# Nanobody designs against a carboxymuconolactone decarboxylase-like protein

The target is a carboxymuconolactone decarboxylase-like domain-containing protein from Microbacterium.

Target sequence: MDAPELLRRYCINDPRLAEHHDLSPTMQLDWRTTTLMRIAALIAVSAPEASMRTAVDDAIVAGVSSDEIIAVLDDLVRIVGLPRAVAEAPRIALALGYADDLGIGEGD

Starting nanobody, numbered sequentially along the chain: QVQLVESGGGSVQAGGSLRLSCAASGRTSSIIGLAWFRQAPGKERENVAVIVVRSGSTYYAESVKGRFTISRDNAKNTVYLQMNSLKPEDTAVYYCAAIVLERDSSGKLETYHYWGQGTQVTVSS

The predicted pose of the binder on its target:
Amino acid sequence: MDAPELLRRYCINDPRLAEHHDLSPTMQLDWRTTTLMRIAALIAVSAPEASMRTAVDDAIVAGVSSDEIIAVLDDLVRIVGLPRAVAEAPRIALALGYADDLGIGEGD
Amino acid sequence: QVQLVESGGGSVQAGGSLRLSCAASGRTSSIIGLAWFRQAPGKERENVAVIVVRSGSTYYAESVKGRFTISRDNAKNTVYLQMNSLKPEDTAVYYCAAIVLERDSSGKLETYHYWGQGTQVTVSS
């Protein structure tokens, strides 16, 4: 299936959206890009801590650095607002393993 | 300190199958991912398949997608690579890798790889 047809299906809420569909190779995002996109989405919806932890693990294994994940949080301020970004920061720190360093939650 | 021991390599005709195993020992609690890499003569080492320990998420190189399957046995700290529909271009030394988070000399958490010694896979036409 090509990209314009997939977009058309979303625009009309086509019932076939619920079915498995194979995308052409040129439409597939690389793994690193996908993991960053998912972390950003989880921040935006205040997803459960366990979901954030697994998404961060996926990103790190995909080759994303801790610094880059922190940069995603910072870049999202213009979308989610500073209060949301501040509220999510401890969850990112826990997921990255920096909680003790910053005195958050599991530390001294 | 993580030690990795690969097994299951060998020779097979094109179209055949092999199953590689990698047993992890030592400080295995710090492992966040397990991977298979391969290196053909005269080529650079390439990532073939990865499994994320906590989520079970997998990634495959495009050249092996649909033919190779990575899996993990929680009880034995063992990762497997099932290789089906083997082709001569799959001939390489296959390496198991453990992906860990450890602190560097400055205390920053960084990603490090631990490697096995490799196992030869040869696919004849």

All structures and binding effects described here come from computation rather than measurement.

## 1. R54D and S55G

In the binder's CDR2, R54 forms a salt bridge with target D57 and lies against target R53, while S55 contacts target T54 and hydrogen-bonds to D58. What do R54D and S55G do together?

This design is expected to be a much weaker binder, and it cannot be placed reliably on the target. Aspartate may be repelled by D57, and glycine has no hydroxyl for D58, but the two effects cannot be separated.

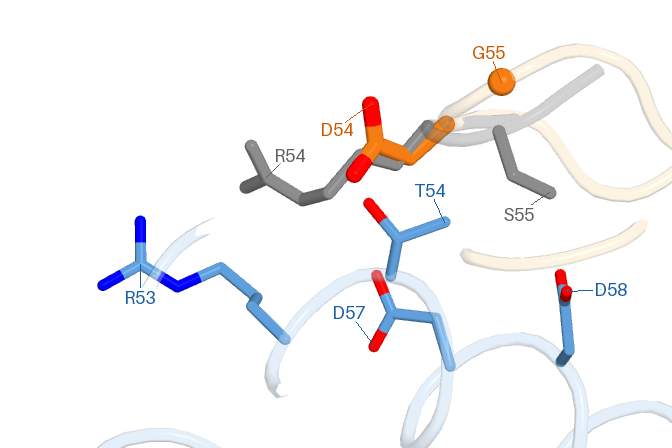
R54D and S55G near target R53, T54, D57 and D58, with old side chains gray, new ones orange and target residues blue. Dashes in these pictures mark polar contacts in a single prediction; the text follows the consensus of the predictions, so the two can differ.

## 2. L109F

The binder's L109, in CDR3, rests against target G97 and Y98. How does L109F compare?

Binding is expected to be about the same, so leucine stays. Phenylalanine keeps those contacts and adds a backbone hydrogen bond to Y98, suggesting that a ring fits here but brings no advantage.

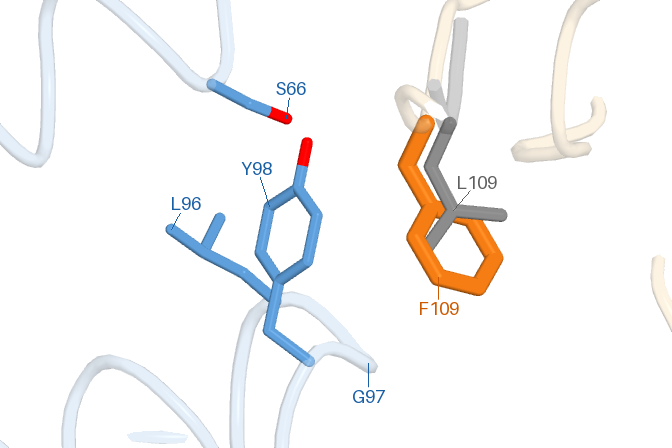
L109F beside target L96, G97 and Y98.

## 3. G33S

In CDR1, the binder's G33 only grazes target V61. What follows from G33S?

A weaker binder is expected, with an uncertain position on the target. There may be little room for a side chain, or the loop may need glycine's backbone freedom.

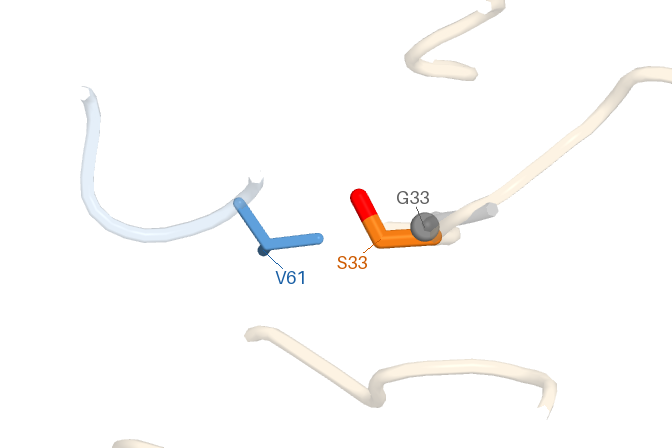
G33S beside target V61.

## 4. G33L and I99T

Both G33 and I99, in the binder's CDR3, lie at the fringe of target V61. What happens with G33L and I99T?

The pair is expected to make a much weaker binder, and no dependable arrangement emerges. Leucine may crowd a site where even serine fares poorly, although the more polar threonine could also contribute.

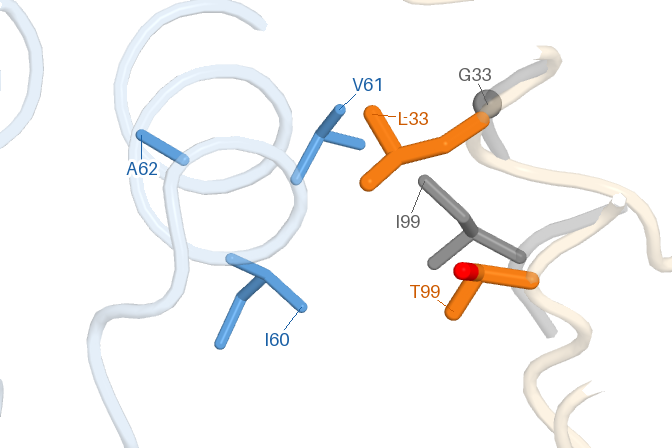
G33L and I99T, overlaid on the earlier design's pose, near target I60, V61 and A62.

## 5. R103N and K108Y

The binder's CDR3 makes salt bridges from R103 to target D101 and from K108 to target D67. How does it fare with R103N and K108Y?

The design is expected to be a far weaker binder, with no clear docking position. Both replacements are neutral, so lost charge pairing is a likely cause, though neither change is tested alone.

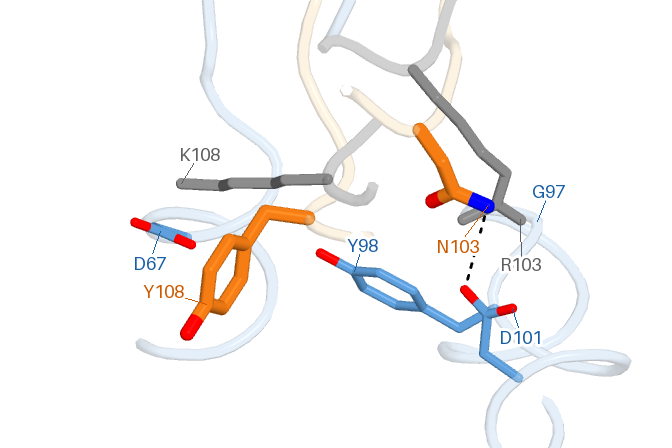
R103N and K108Y near target D67, Y98 and D101.

## 6. K108R

The binder's K108 pairs with target D67. What is the effect of K108R?

No real difference in binding is expected, and lysine is retained. Arginine forms the same salt bridge, so either positive side chain appears to suit this site.

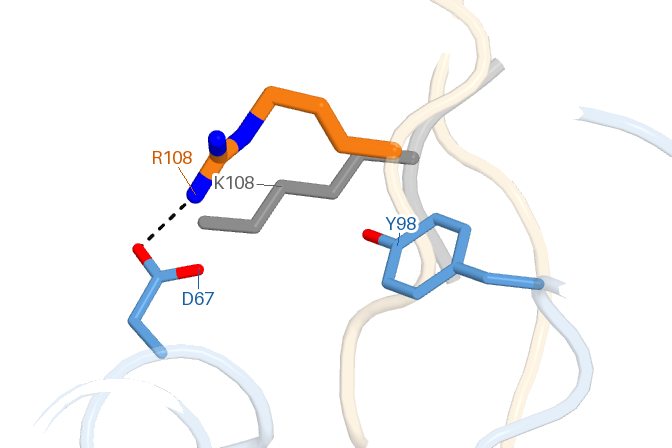
K108R beside target D67 and Y98.

## 7. R54W

The binder's R54 lies along target D57, its salt-bridge partner, and the like-charged R53. What does R54W do?

Tryptophan is expected to give a much weaker binder, whose placement is unresolved. Its rigid, bulky ring may fit poorly against this charged stretch of helix.

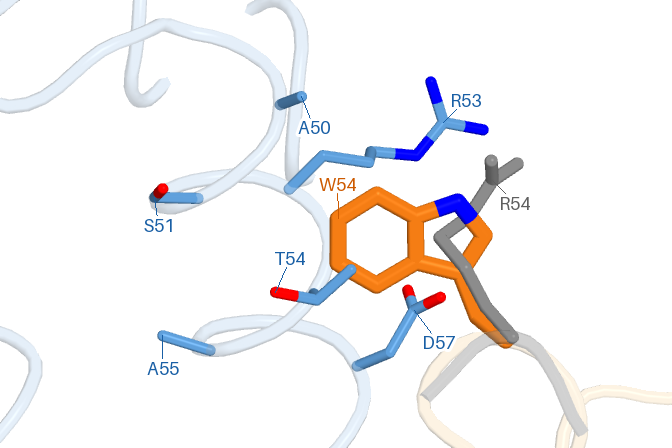
R54W, overlaid on the earlier design's pose, near target R53, T54 and D57.

## 8. G33T and I99P

The binder's G33 and I99 each brush target V61. How do G33T and I99P perform?

A far weaker binder is expected, again without a trustworthy model of the complex. Threonine adds a branched side chain and proline restricts the backbone, so either could distort the nanobody near V61.

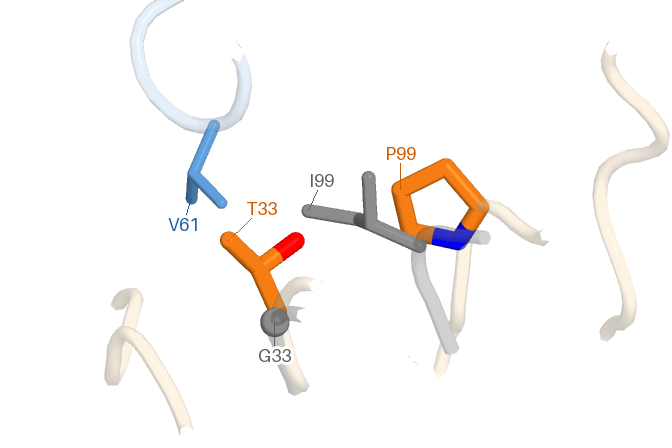
G33T and I99P, overlaid on the earlier design's pose, near target V61.

## 9. S55V and S57Y

The binder's S55 and S57 both hydrogen-bond to target D58, and S55 also touches target T54. What comes of S55V with S57Y?

This variant is expected to be a much weaker binder, and where it sits is uncertain. Valine's side chain cannot hydrogen-bond and tyrosine holds its hydroxyl much farther out, so D58 may lose its close polar partners.

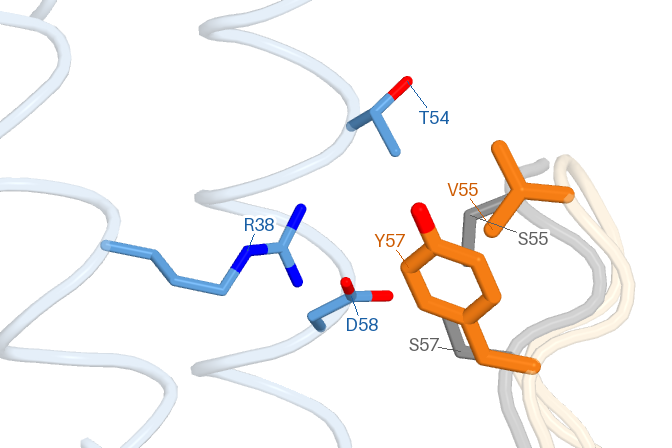
S55V and S57Y near target R38, T54 and D58.

## 10. G33V and R54P

The binder's G33 skims target V61, while R54 contacts target R53 and pairs with D57. What is the result of G33V and R54P?

Together they are expected to yield a far weaker binder with no settled position. Valine may crowd position 33, while proline offers D57 no polar partner and could bend CDR2.

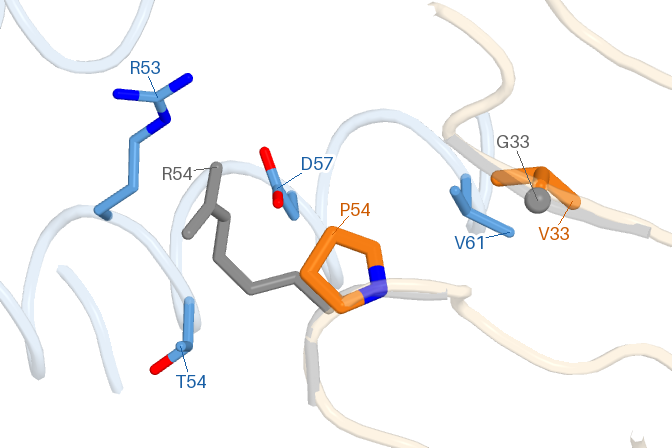
G33V and R54P, overlaid on the earlier design's pose, near target R53, D57 and V61.

## 11. R54S and S57K

In the binder, R54 forms a salt bridge with target D57, and S57 hydrogen-bonds to target D58. How do R54S and S57K compare?

The design is expected to be a weaker binder. S54 hydrogen-bonds to D57, and K57 forms a salt bridge with D58 but approaches the positive target R38. Binder L101 gains contact with target I60, while S55 leaves target T54. Repulsion from R38 may offset the new bridge, though the changes are not separated here.

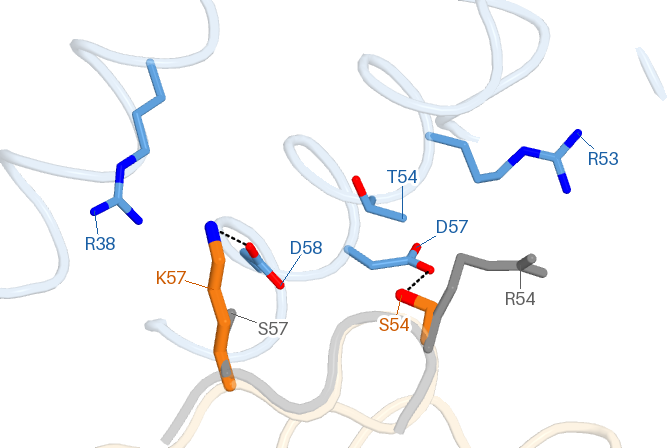
R54S and S57K near target R38, D57 and D58.

## 12. L109V

The best design so far is still the starting nanobody, whose L109 touches target G97 and Y98. What does L109V do?

It is expected to be a stronger binder and becomes the best design so far. V109 gives up G97 but stays against Y98, forming a backbone hydrogen bond to it. Elsewhere, binder I32, V50 and L101 gain contact with target D57, V61 and I60, respectively, while S55 leaves target T54 and S57 loses its bond to target D58.

Phenylalanine makes the same backbone bond without benefit, so the gain more likely comes from the smaller side chain letting the nanobody settle differently.

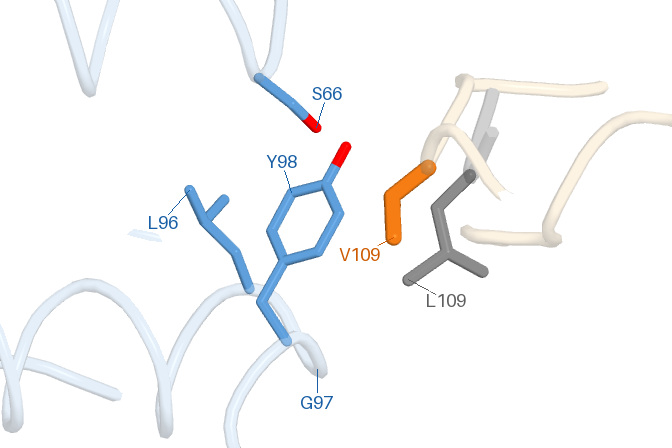
L109V beside target L96, G97 and Y98.

## 13. I32T and S55Y

With V109 carried forward, the binder's I32 in CDR1 contacts target D57, I60 and V61, and S55 hydrogen-bonds to target D58. What happens with I32T and S55Y?

A much weaker binder is expected, and its placement is unreliable. Threonine offers less hydrophobic surface to I60 and V61, and tyrosine may be too long to replace serine beside D58. Either could be responsible.

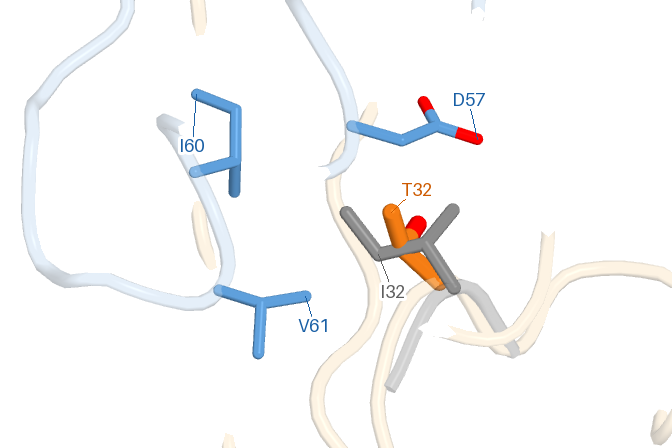
I32T, overlaid on the earlier design's pose, near target D57, I60 and V61.

## 14. R54S

The binder's R54 now lies against target R53, T54 and D57, keeping its salt bridge to D57. What does R54S do alone?

This design is expected to be about as strong a binder as the best design so far, and arginine stays. Serine hydrogen-bonds to D57, so the salt bridge appears replaceable. That also points to S57K as the likelier problem in design 11, although that design lacks V109.

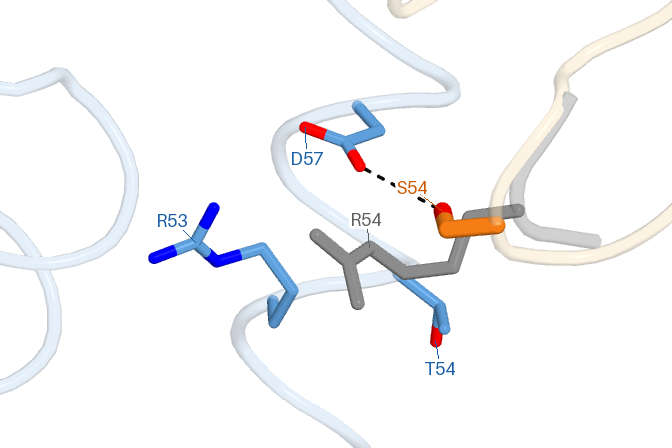
R54S beside target R53, T54 and D57.

## 15. V52K

In the binder's CDR2, V52 nestles among target W31, D57, D58 and V61. How does V52K fare?

Lysine is expected to make a much weaker binder. It forms a salt bridge with D58 and still touches V61, but loses W31 and D57. Binder R54 also loses packing against target T54 and D57, and S55 loses its bond to D58. The new charge pair apparently cannot replace valine's compact hydrophobic fit.

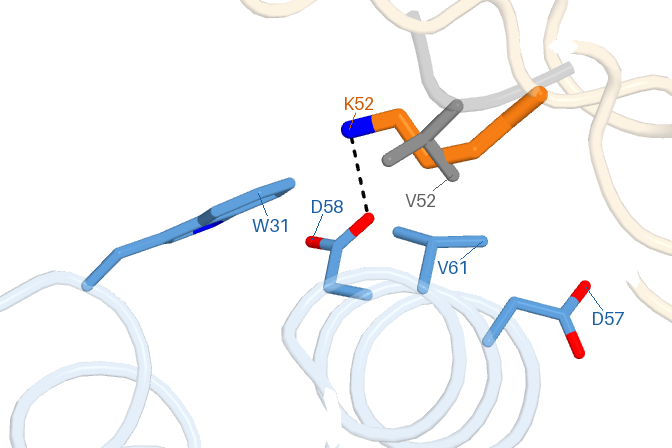
V52K among target W31, D57, D58 and V61.

## 16. V52N and L101Q

The binder's V52 contacts target W31, D57, D58 and V61, while L101 in CDR3 rests on target I60. What follows from V52N and L101Q?

The expected result is a weaker binder. N52 trades valine's packing for a hydrogen bond to D58, while Q101 still touches I60. Binder I32, R54 and S55 lose contacts with target D57, T54 and D58, respectively. As with lysine, a polar residue at 52 seems to loosen the fit, though glutamine may share the blame.

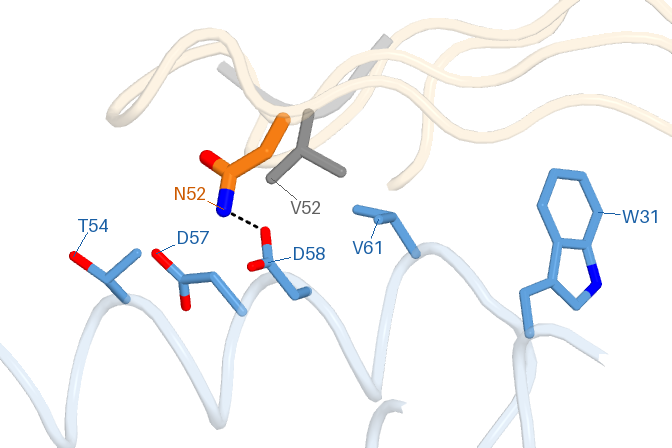
V52N among target W31, D57, D58 and V61.

## 17. I32L and Y59W

The binder's I32 touches target D57, I60 and V61, and Y59 in CDR2 lies against target W31 and hydrogen-bonds to it. What do I32L and Y59W do?

This design is expected to be a stronger binder, and both changes join V109 in the best design so far. L32 touches only I60, and W59 stays against W31 without the hydrogen bond. Binder V50 and T111 lose contact with target V61 and I60, respectively. These losses do not explain the gain. Tryptophan's broader ring may suit W31, but neither change can be credited alone.

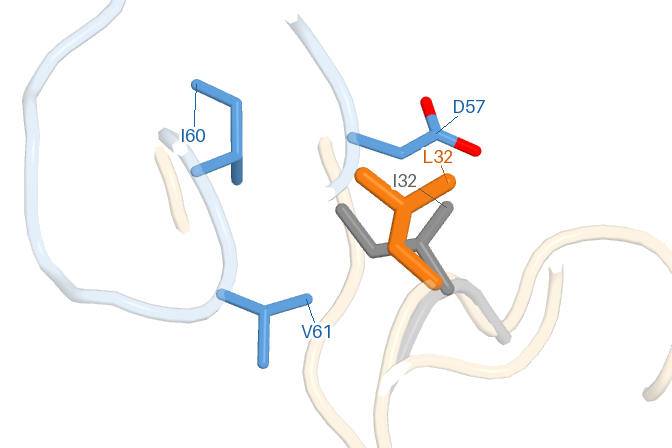
I32L near target D57, I60 and V61.

## 18. L32F and R54K

The binder's L32 rests on target I60, while R54 contacts target R53 and T54 and pairs with D57. How do L32F and R54K compare?

The variant is expected to be a far weaker binder, with no reliable placement, so neither change is kept. Lysine preserves the charge, which casts suspicion on phenylalanine's bulk, but it may also fail to reproduce arginine's hydrogen bonds.

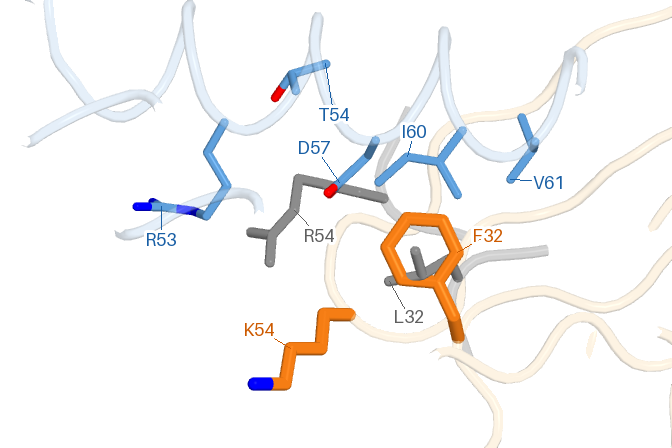
L32F and R54K near target R53, D57 and I60.

## What this target wants from a binder

The best overall is design 17, carrying I32L, Y59W and L109V. It is expected to be a much stronger binder than the starting nanobody, and its interface is modelled with confidence.

Final sequence: QVQLVESGGGSVQAGGSLRLSCAASGRTSSILGLAWFRQAPGKERENVAVIVVRSGSTWYAESVKGRFTISRDNAKNTVYLQMNSLKPEDTAVYYCAAIVLERDSSGKVETYHYWGQGTQVTVSS

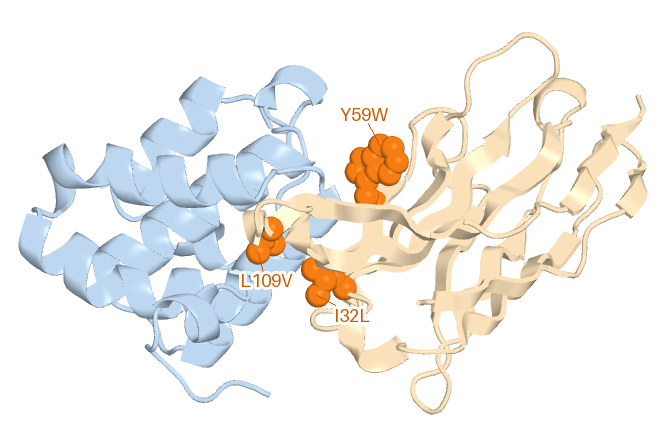
The final complex, with the target pale blue, the binder pale orange and side chains that differ from the start as orange spheres.

The predictions favor hydrophobic cover for target W31, I60 and V61. Binder V50, V52 and W59 meet W31, L32 and L101 meet I60, and V52 and I99 meet V61. A compact nonpolar residue looks especially important at 52. At 109, valine is preferred to leucine or phenylalanine beside target Y98.

The target's acidic residues appear to want polar or positive partners: binder arginine or serine at 54 for D57, serine at 55 for D58, arginine at 103 for D101, and lysine or arginine at 108 for D67.

The predictions argue against replacing the binder's G33, putting lysine at 52 or tryptophan at 54, and removing both charges at 103 and 108. Paired changes also counsel caution with threonine or phenylalanine at 32 and larger residues at 55 and 57. A new salt bridge or hydrogen bond seems a poor trade when it disturbs the packing around it.